Changing a minibinder against the transcriptional regulator WhiB

Target, WhiB from Pseudonocardiaceae: MPAPESLHYGRLDAAGRFAEADPHQLHRQVESTVERGCRDAAPEEFFPADGTRFSREALLEERDRIDTLCRSCPVREECLAAALLRGEIYGGWGGLTQPDYQVVQRLWRQRKSDRAA

Starting binder and first parent: METVRRDYKLKDKEVQVDIHRNKDGVRLAIIILDEDGDVVGFTKRTKDPNHDFSLEDIVKELAELLDVDEVELEEINQ

Co-folded model of the target and the binder:
Amino acid sequence: MPAPESLHYGRLDAAGRFAEADPHQLHRQVESTVERGCRDAAPEEFFPADGTRFSREALLEERDRIDTLCRSCPVREECLAAALLRGEIYGGWGGLTQPDYQVVQRLWRQRKSDRAA
Amino acid sequence: METVRRDYKLKDKEVQVDIHRNKDGVRLAIIILDEDGDVVGFTKRTKDPNHDFSLEDIVKELAELLDVDEVELEEINQ
Repeated sequence: MPAPESLHYGRLDAAGRFAEADPHQLHRQVESTVERGCRDAAPEEFFPADGTRFSREALLEERDRIDTLCRSCPVREECLAAALLRGEIYGGWGGLTQPDYQVVQRLWRQRKSDRAA
Repeated sequence: METVRRDYKLKDKEVQVDIHRNKDGVRLAIIILDEDGDVVGFTKRTKDPNHDFSLEDIVKELAELLDVDEVELEEINQ
């Protein structure tokens, strides 16, 4: 999908299916899944180093790298939702680079604020 | 623990700045979005917890990320 809002809104909508889930239970579900491509990845694979600068080209490469780790993961949506429910504000979760996750996280918080109002 | 979010307009782009402060440090994240809402730039820095990221610091980071001499920011709603 070339439209950028499709990536973030698509991931947001998928995570929304878990909006009322227990975040600890979702986390345990993710951790118990052996088919995760990320289970052997170093933590640095999902947290860009201090001082990182991604131009558009570097960002596309980072998306591809993360996609290689996560695109076939059976709990990719659960991983994203658990991170959102925990209030994670940094790092890549659910097949998203850190900047993509932060965009989704802002949209997630906006939806929660709108419902609370 | 404190999170501050500021948004800016840079020509046809939006700049989202998050500053998260806790006892261990202060983290700056800058995300540049194009007109379609796609990410076209990202940078992050972590400093000692008492560091105060100024608008001038943010402008400098953006200029380096965009490889230009200077940028003009217009603040949007917080």

All structures and outcomes here were predicted computationally, and none was tested experimentally.

Mutant 1. Changing Ile31 to Met and Asp36 to Val was expected to leave binding about as it was. On the binder's third strand, Met31 lay against target Pro99 and Gln102, as Ile had. Loop residue 36 gave up target Pro4 and only grazed Ala3. The parent was kept.

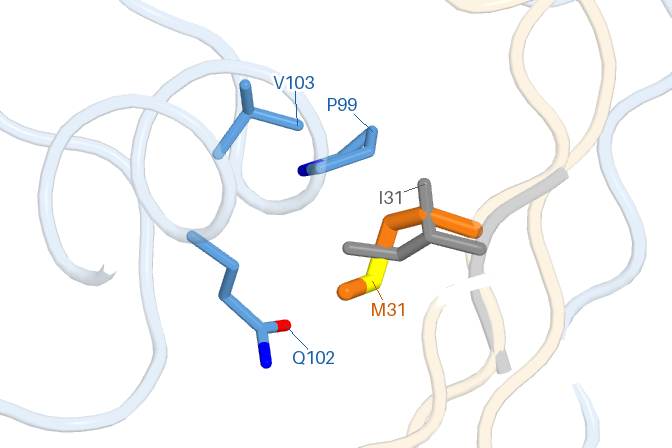
Ile31 to Met near target Pro99, Gln102 and Val103, with the old side chain gray, the new one orange and target residues blue. Here and below, any dashes link polar atoms that lie close in one sampled model; the text goes by what most predictions agree on, which may be fewer bonds.

Mutant 2. When introduced together, Arg6 to Glu, Val39 to Trp and Thr43 to Glu severely impaired predicted binding. No reliable placement emerged, and the parent stayed. Val39 had nestled against target Leu59 and Pro99, where Trp may have been too bulky, and Thr43 had hydrogen-bonded to the backbone of target Thr52. No single change could be blamed.

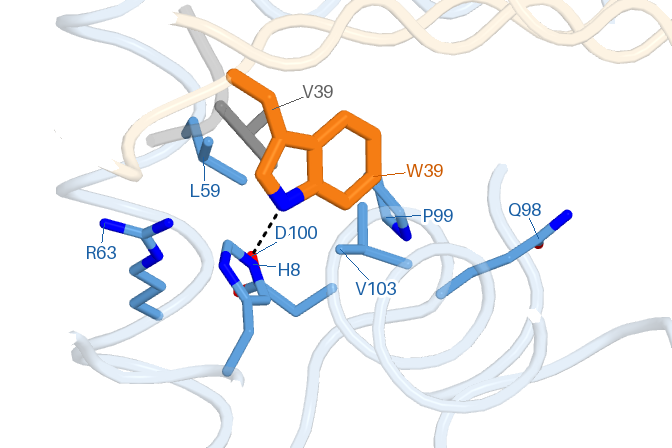
Val39 to Trp near target Leu59, Arg63 and Pro99.

Mutant 3. With Arg27 to Phe, Asp36 to Asn and Lys44 to His, the binder appeared in the model to bind about as tightly. Phe27 preserved the contact with target Tyr90, and Asn36 made a backbone hydrogen bond with target Ala3. On the fourth strand, His44 still paired with target Gly51 but traded Pro48 for Ala49 and Tyr90. These exchanges apparently balanced, and none was kept.

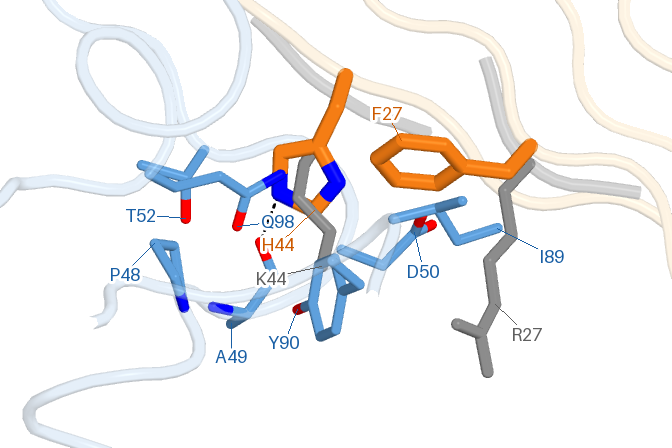
Lys44 to His and Arg27 to Phe near target Pro48, Ala49, Thr52 and Tyr90.

Mutant 4. The Arg6 to Gln change spared predicted affinity. This first-strand arginine had only brushed target Arg106, and Gln made no lasting contact, so there was probably little to lose. The parent remained.

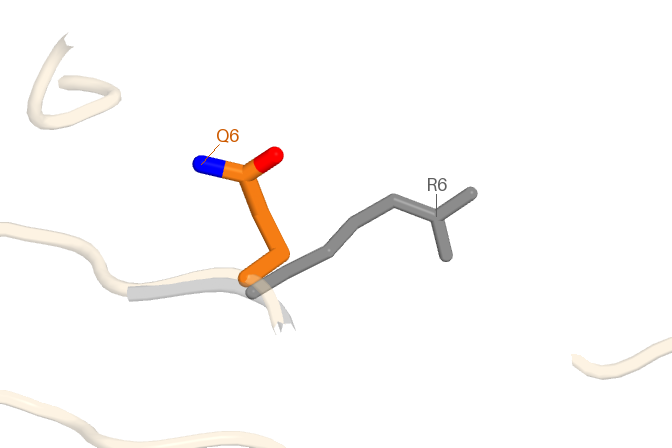
Arg6 to Gln, with no target residue near enough to draw.

Mutant 5. For this binder, Phe42 to Trp with Glu64 to Lys was computed to be roughly binding-neutral. Trp42 kept the fourth-strand contacts with target Pro48, Phe54, Gln98 and Pro99, reached Thr52 and hydrogen-bonded to Gln102. On the binder's helix, Lys64 replaced a salt bridge to target Arg53 with a like charge. Gains and losses may have cancelled, and neither change was retained.

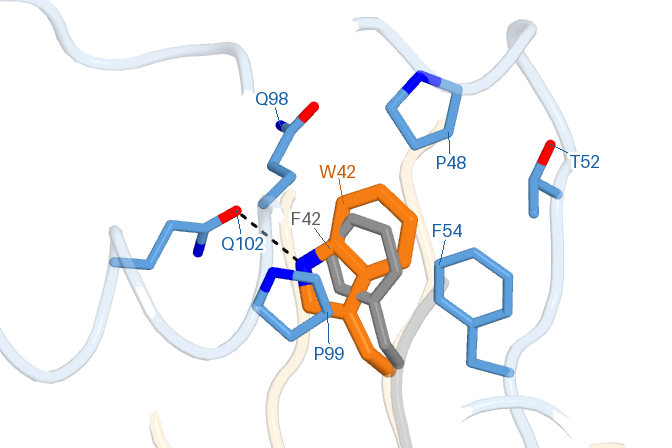
Phe42 to Trp among target Pro48, Phe54, Gln98, Pro99 and Gln102.

Mutant 6. The change was Glu64 to Asp, and the predicted hold on the target was neither tighter nor looser. The shorter acid no longer rested against target Arg53 but kept the salt bridge, suggesting that the extra length mattered little. Glu64 stayed.

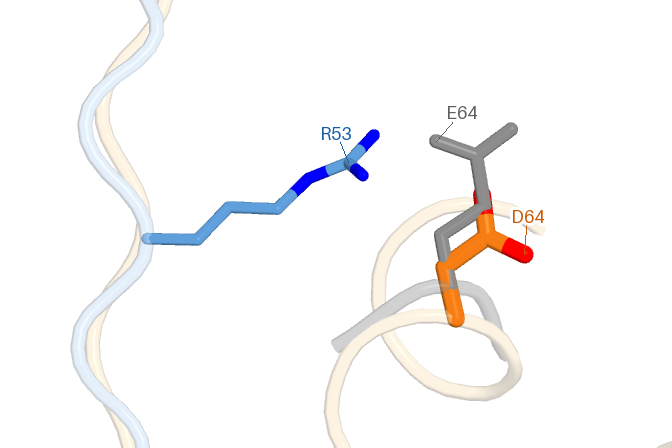
Glu64 to Asp beside target Arg53.

Mutant 7. Changing Asp18 to Glu and Gly41 to Ile was expected to weaken binding greatly. The model found no dependable arrangement, and both changes were dropped. On the second strand, Asp18 had bonded to target Gln102 and Arg106, which a longer acid might reach poorly. Gly41 sat between binder residues that paired with the target's backbone, where a branched side chain might not fit.

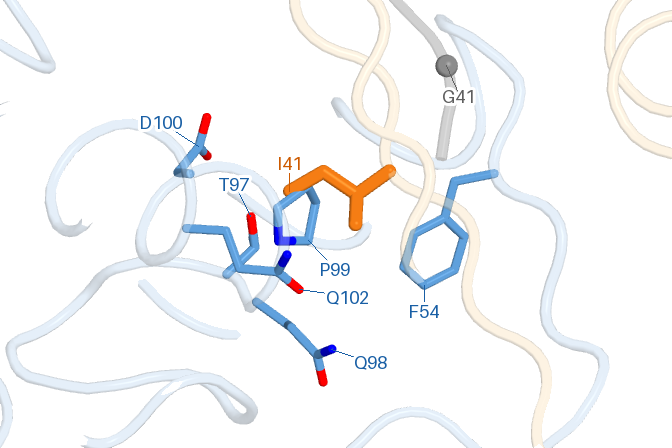
Gly41 to Ile, overlaid on the parent's pose, near target Phe54, Gln98 and Pro99.

Mutant 8. When introduced into the binder, Leu28 to Met and Gly37 to His had little effect on predicted binding. Neither residue at position 28 engaged the target steadily. The loop backbone at His37 gained a hydrogen bond to target His8, while binder Asp38 lost touch with target Pro4. The parent was unchanged.

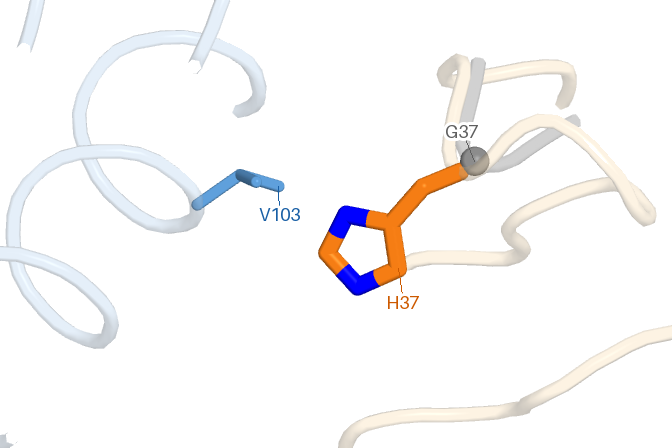
Gly37 to His, with target Val103 drawn.

Mutant 9. With Arg6 to Phe, Ile31 to Tyr and Glu61 to Ala, the modelled binder appeared to bind far less tightly. Phe6 remained peripheral, and Tyr31 still met target Pro99 and Gln102. Ala61 removed a salt bridge from the helix to target Arg53, and backbone bonds to target Thr52 and Arg56 disappeared. Crowding by Tyr or the missing charge could have been responsible. The mutant was discarded.

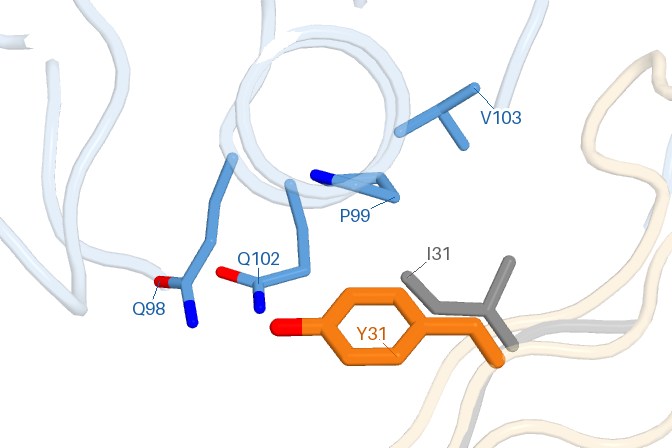
Ile31 to Tyr near target Pro99, Gln102 and Val103.

Mutant 10. The Asp38 to Ser change left predicted affinity about the same. It removed the loop's salt bridges to target Arg56 and Arg63, but also an unfavorable approach to Asp100. New backbone bonds from binder Gly37 and Val39 to target His8 and Arg63 may also have compensated. Asp38 was kept.

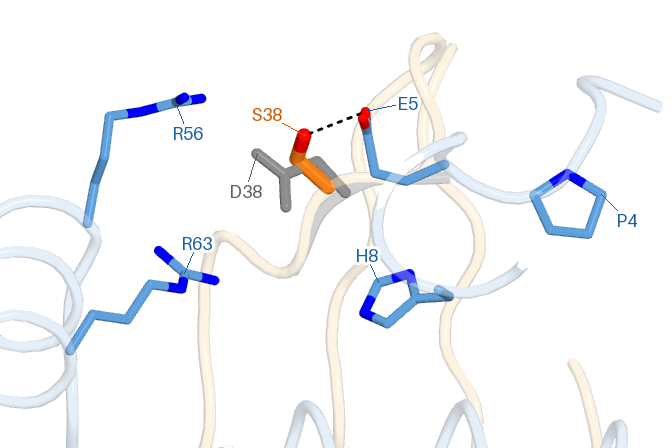
Asp38 to Ser near target Pro4, His8, Arg56 and Arg63.

Mutant 11. For this binder, Asp36 to Met with Val40 to Asp hindered predicted binding. Met36 had no stable contact. Val40 had leaned on target Arg56 and paired with it backbone to backbone, whereas Asp40 lay against Ser55 and used its side chain to bond the Arg56 backbone. Since other replacements at 36 had been tolerated, the disturbed pairing seemed the likelier cause. The parent stood.

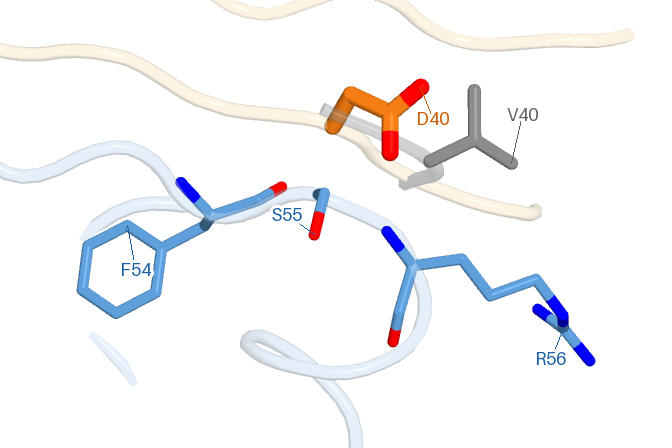
Val40 to Asp beside target Phe54, Ser55 and Arg56.

Mutant 12. The changes were Arg5 to Tyr and Lys44 to Leu, and the predicted hold on the target was tighter. Arg5, on the first strand, had placed a positive charge beside target Arg106 and Arg109. Tyr lay against both and hydrogen-bonded to Arg109, plausibly replacing repulsion with attraction. Leu44 lost a hydrogen bond to target Pro48 but still touched it and paired with Gly51 and Thr52. The changes were not tested separately, and both entered the new parent.

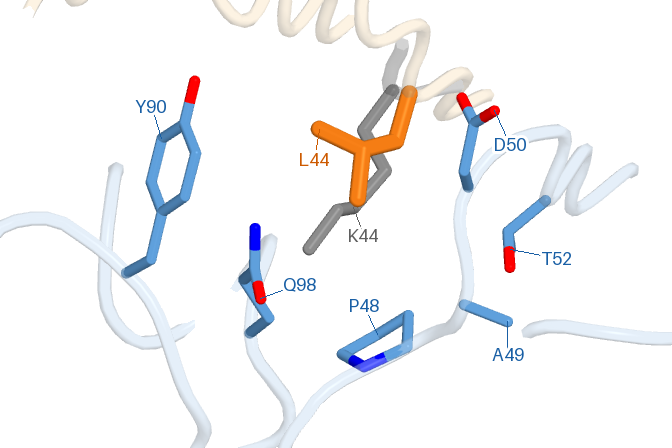
Lys44 to Leu near target Pro48, Thr52, Tyr90 and Gln98.

Mutant 13. Changing Arg27 to Ile, Ile31 to Val and Thr46 to Ile was expected to improve binding. Ile27 kept the contact with target Tyr90, and Ile46 newly reached that ring while retaining its backbone bond to target Asp50. The smaller Val31 still met target Pro99 and Gln102, and the backbone of binder Ala29 gained a bond to Gln102. Nonpolar cover on Tyr90 may have helped, though credit belonged to the trio. This mutant became the parent.

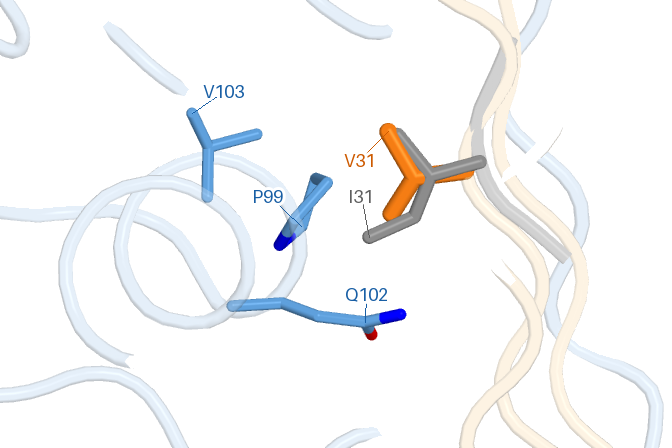
Ile31 to Val near target Pro99, Gln102 and Val103.

Mutant 14. When introduced into that parent, Tyr5 to Trp, His20 to Tyr and Ile46 to His greatly impaired predicted binding. Trp5 kept target Arg106 but lost Gln105 and Arg109. On the second strand, Tyr20 moved from target Ile89 to Gln102. His46 lost target Tyr90 and scarcely reached Asp50. Any of these losses could have contributed, and the parent was retained.

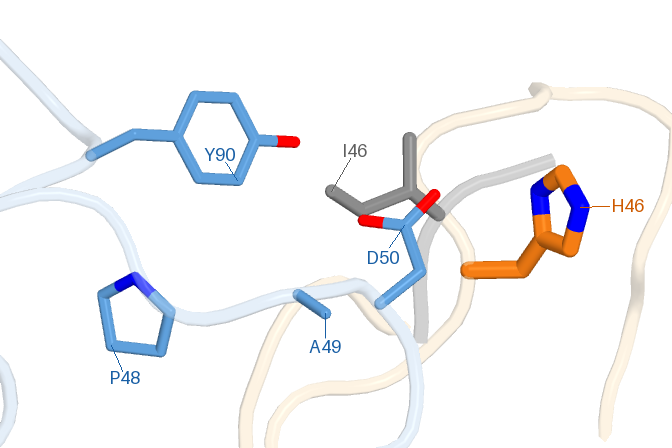
Ile46 to His near target Asp50 and Tyr90.

Mutant 15. With Gln16 to Leu, the binder appeared in the model to bind more tightly. This second-strand residue still lay against target Arg106, although its backbone bond to target Gln102 disappeared, and binder Phe42 regained contact with target Thr52. Leucine may have better suited the hydrocarbon stretch of the arginine, but the contacts did not fully explain the gain. Leu16 was carried forward.

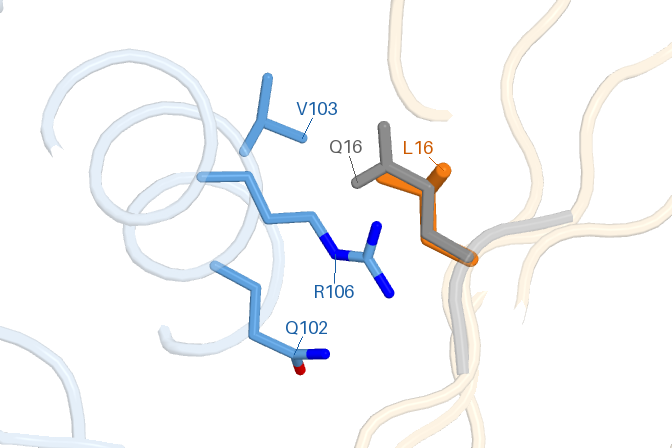
Gln16 to Leu near target Gln102, Val103 and Arg106.

Mutant 16. The His20 to Ile and Ala29 to Gly changes severely compromised predicted affinity. The binder shifted on the target: Ile20 left target Ile89 for Gln102, Gly29 lost the backbone bond to Gln102, and Tyr5 lost its hydrogen bond to target Gln105. Glycine may have loosened the third strand, or His20 may have helped set the orientation. Neither change was kept.

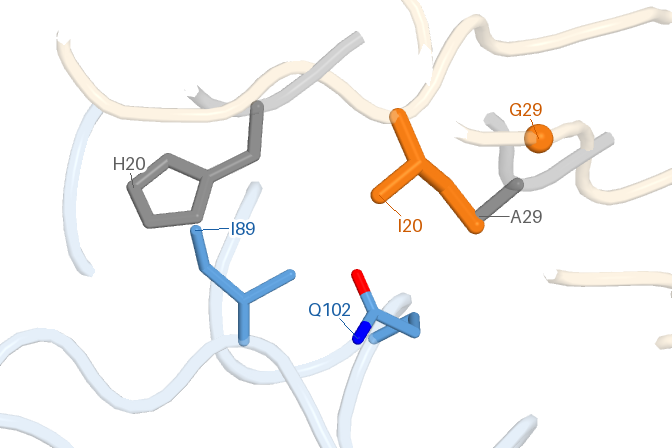
His20 to Ile and Ala29 to Gly with target Ile89 and Gln102, the old binder overlaid on the new pose.

The best design was mutant 15, predicted to bind far better than the start through a confidently modelled interface. It carried Tyr5, Leu16, Ile27, Val31, Leu44 and Ile46.

Final binder: METVYRDYKLKDKEVLVDIHRNKDGVILAIVILDEDGDVVGFTLRIKDPNHDFSLEDIVKELAELLDVDEVELEEINQ

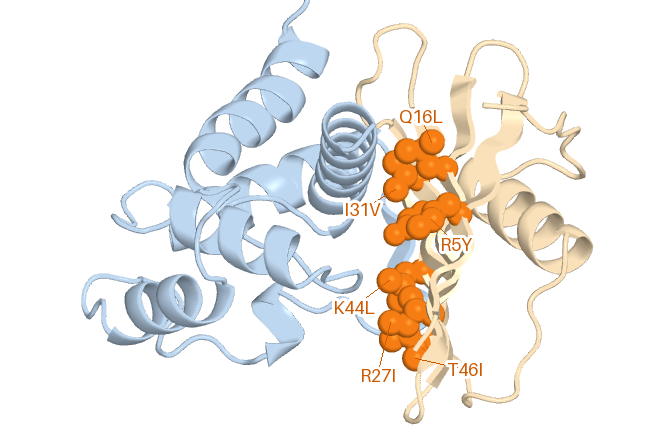
The final complex, with the target pale blue, the binder pale orange and changed side chains as orange spheres.

Overall, the predictions favored a binder whose residues 39 to 46 ran along target Asp50 to Arg56 through backbone hydrogen bonds. That stretch held Val39, Val40, Gly41 and Thr43, with an aromatic at 42 against target Phe54, Gln98 and Pro99. Near target Arg106 and Arg109, they favored uncharged Tyr5 and Leu16 alongside the salt bridges from Asp7 and Asp18. Aliphatic side chains at 27, 44 and 46 suited target Tyr90, a modest nonpolar residue at 31 suited Pro99, and His20 covered Ile89. Binder positions 6, 28, 36 to 38 and 64 tolerated at least some substitutions.

The predictions argued against bulk at 31, 39 or 41, acids at 40 or 43, and replacing Asp18, His20, Ala29 or Glu61. They also disfavored Trp5 and His46. Each of these warnings came from a mutant with several changes, so none was established alone.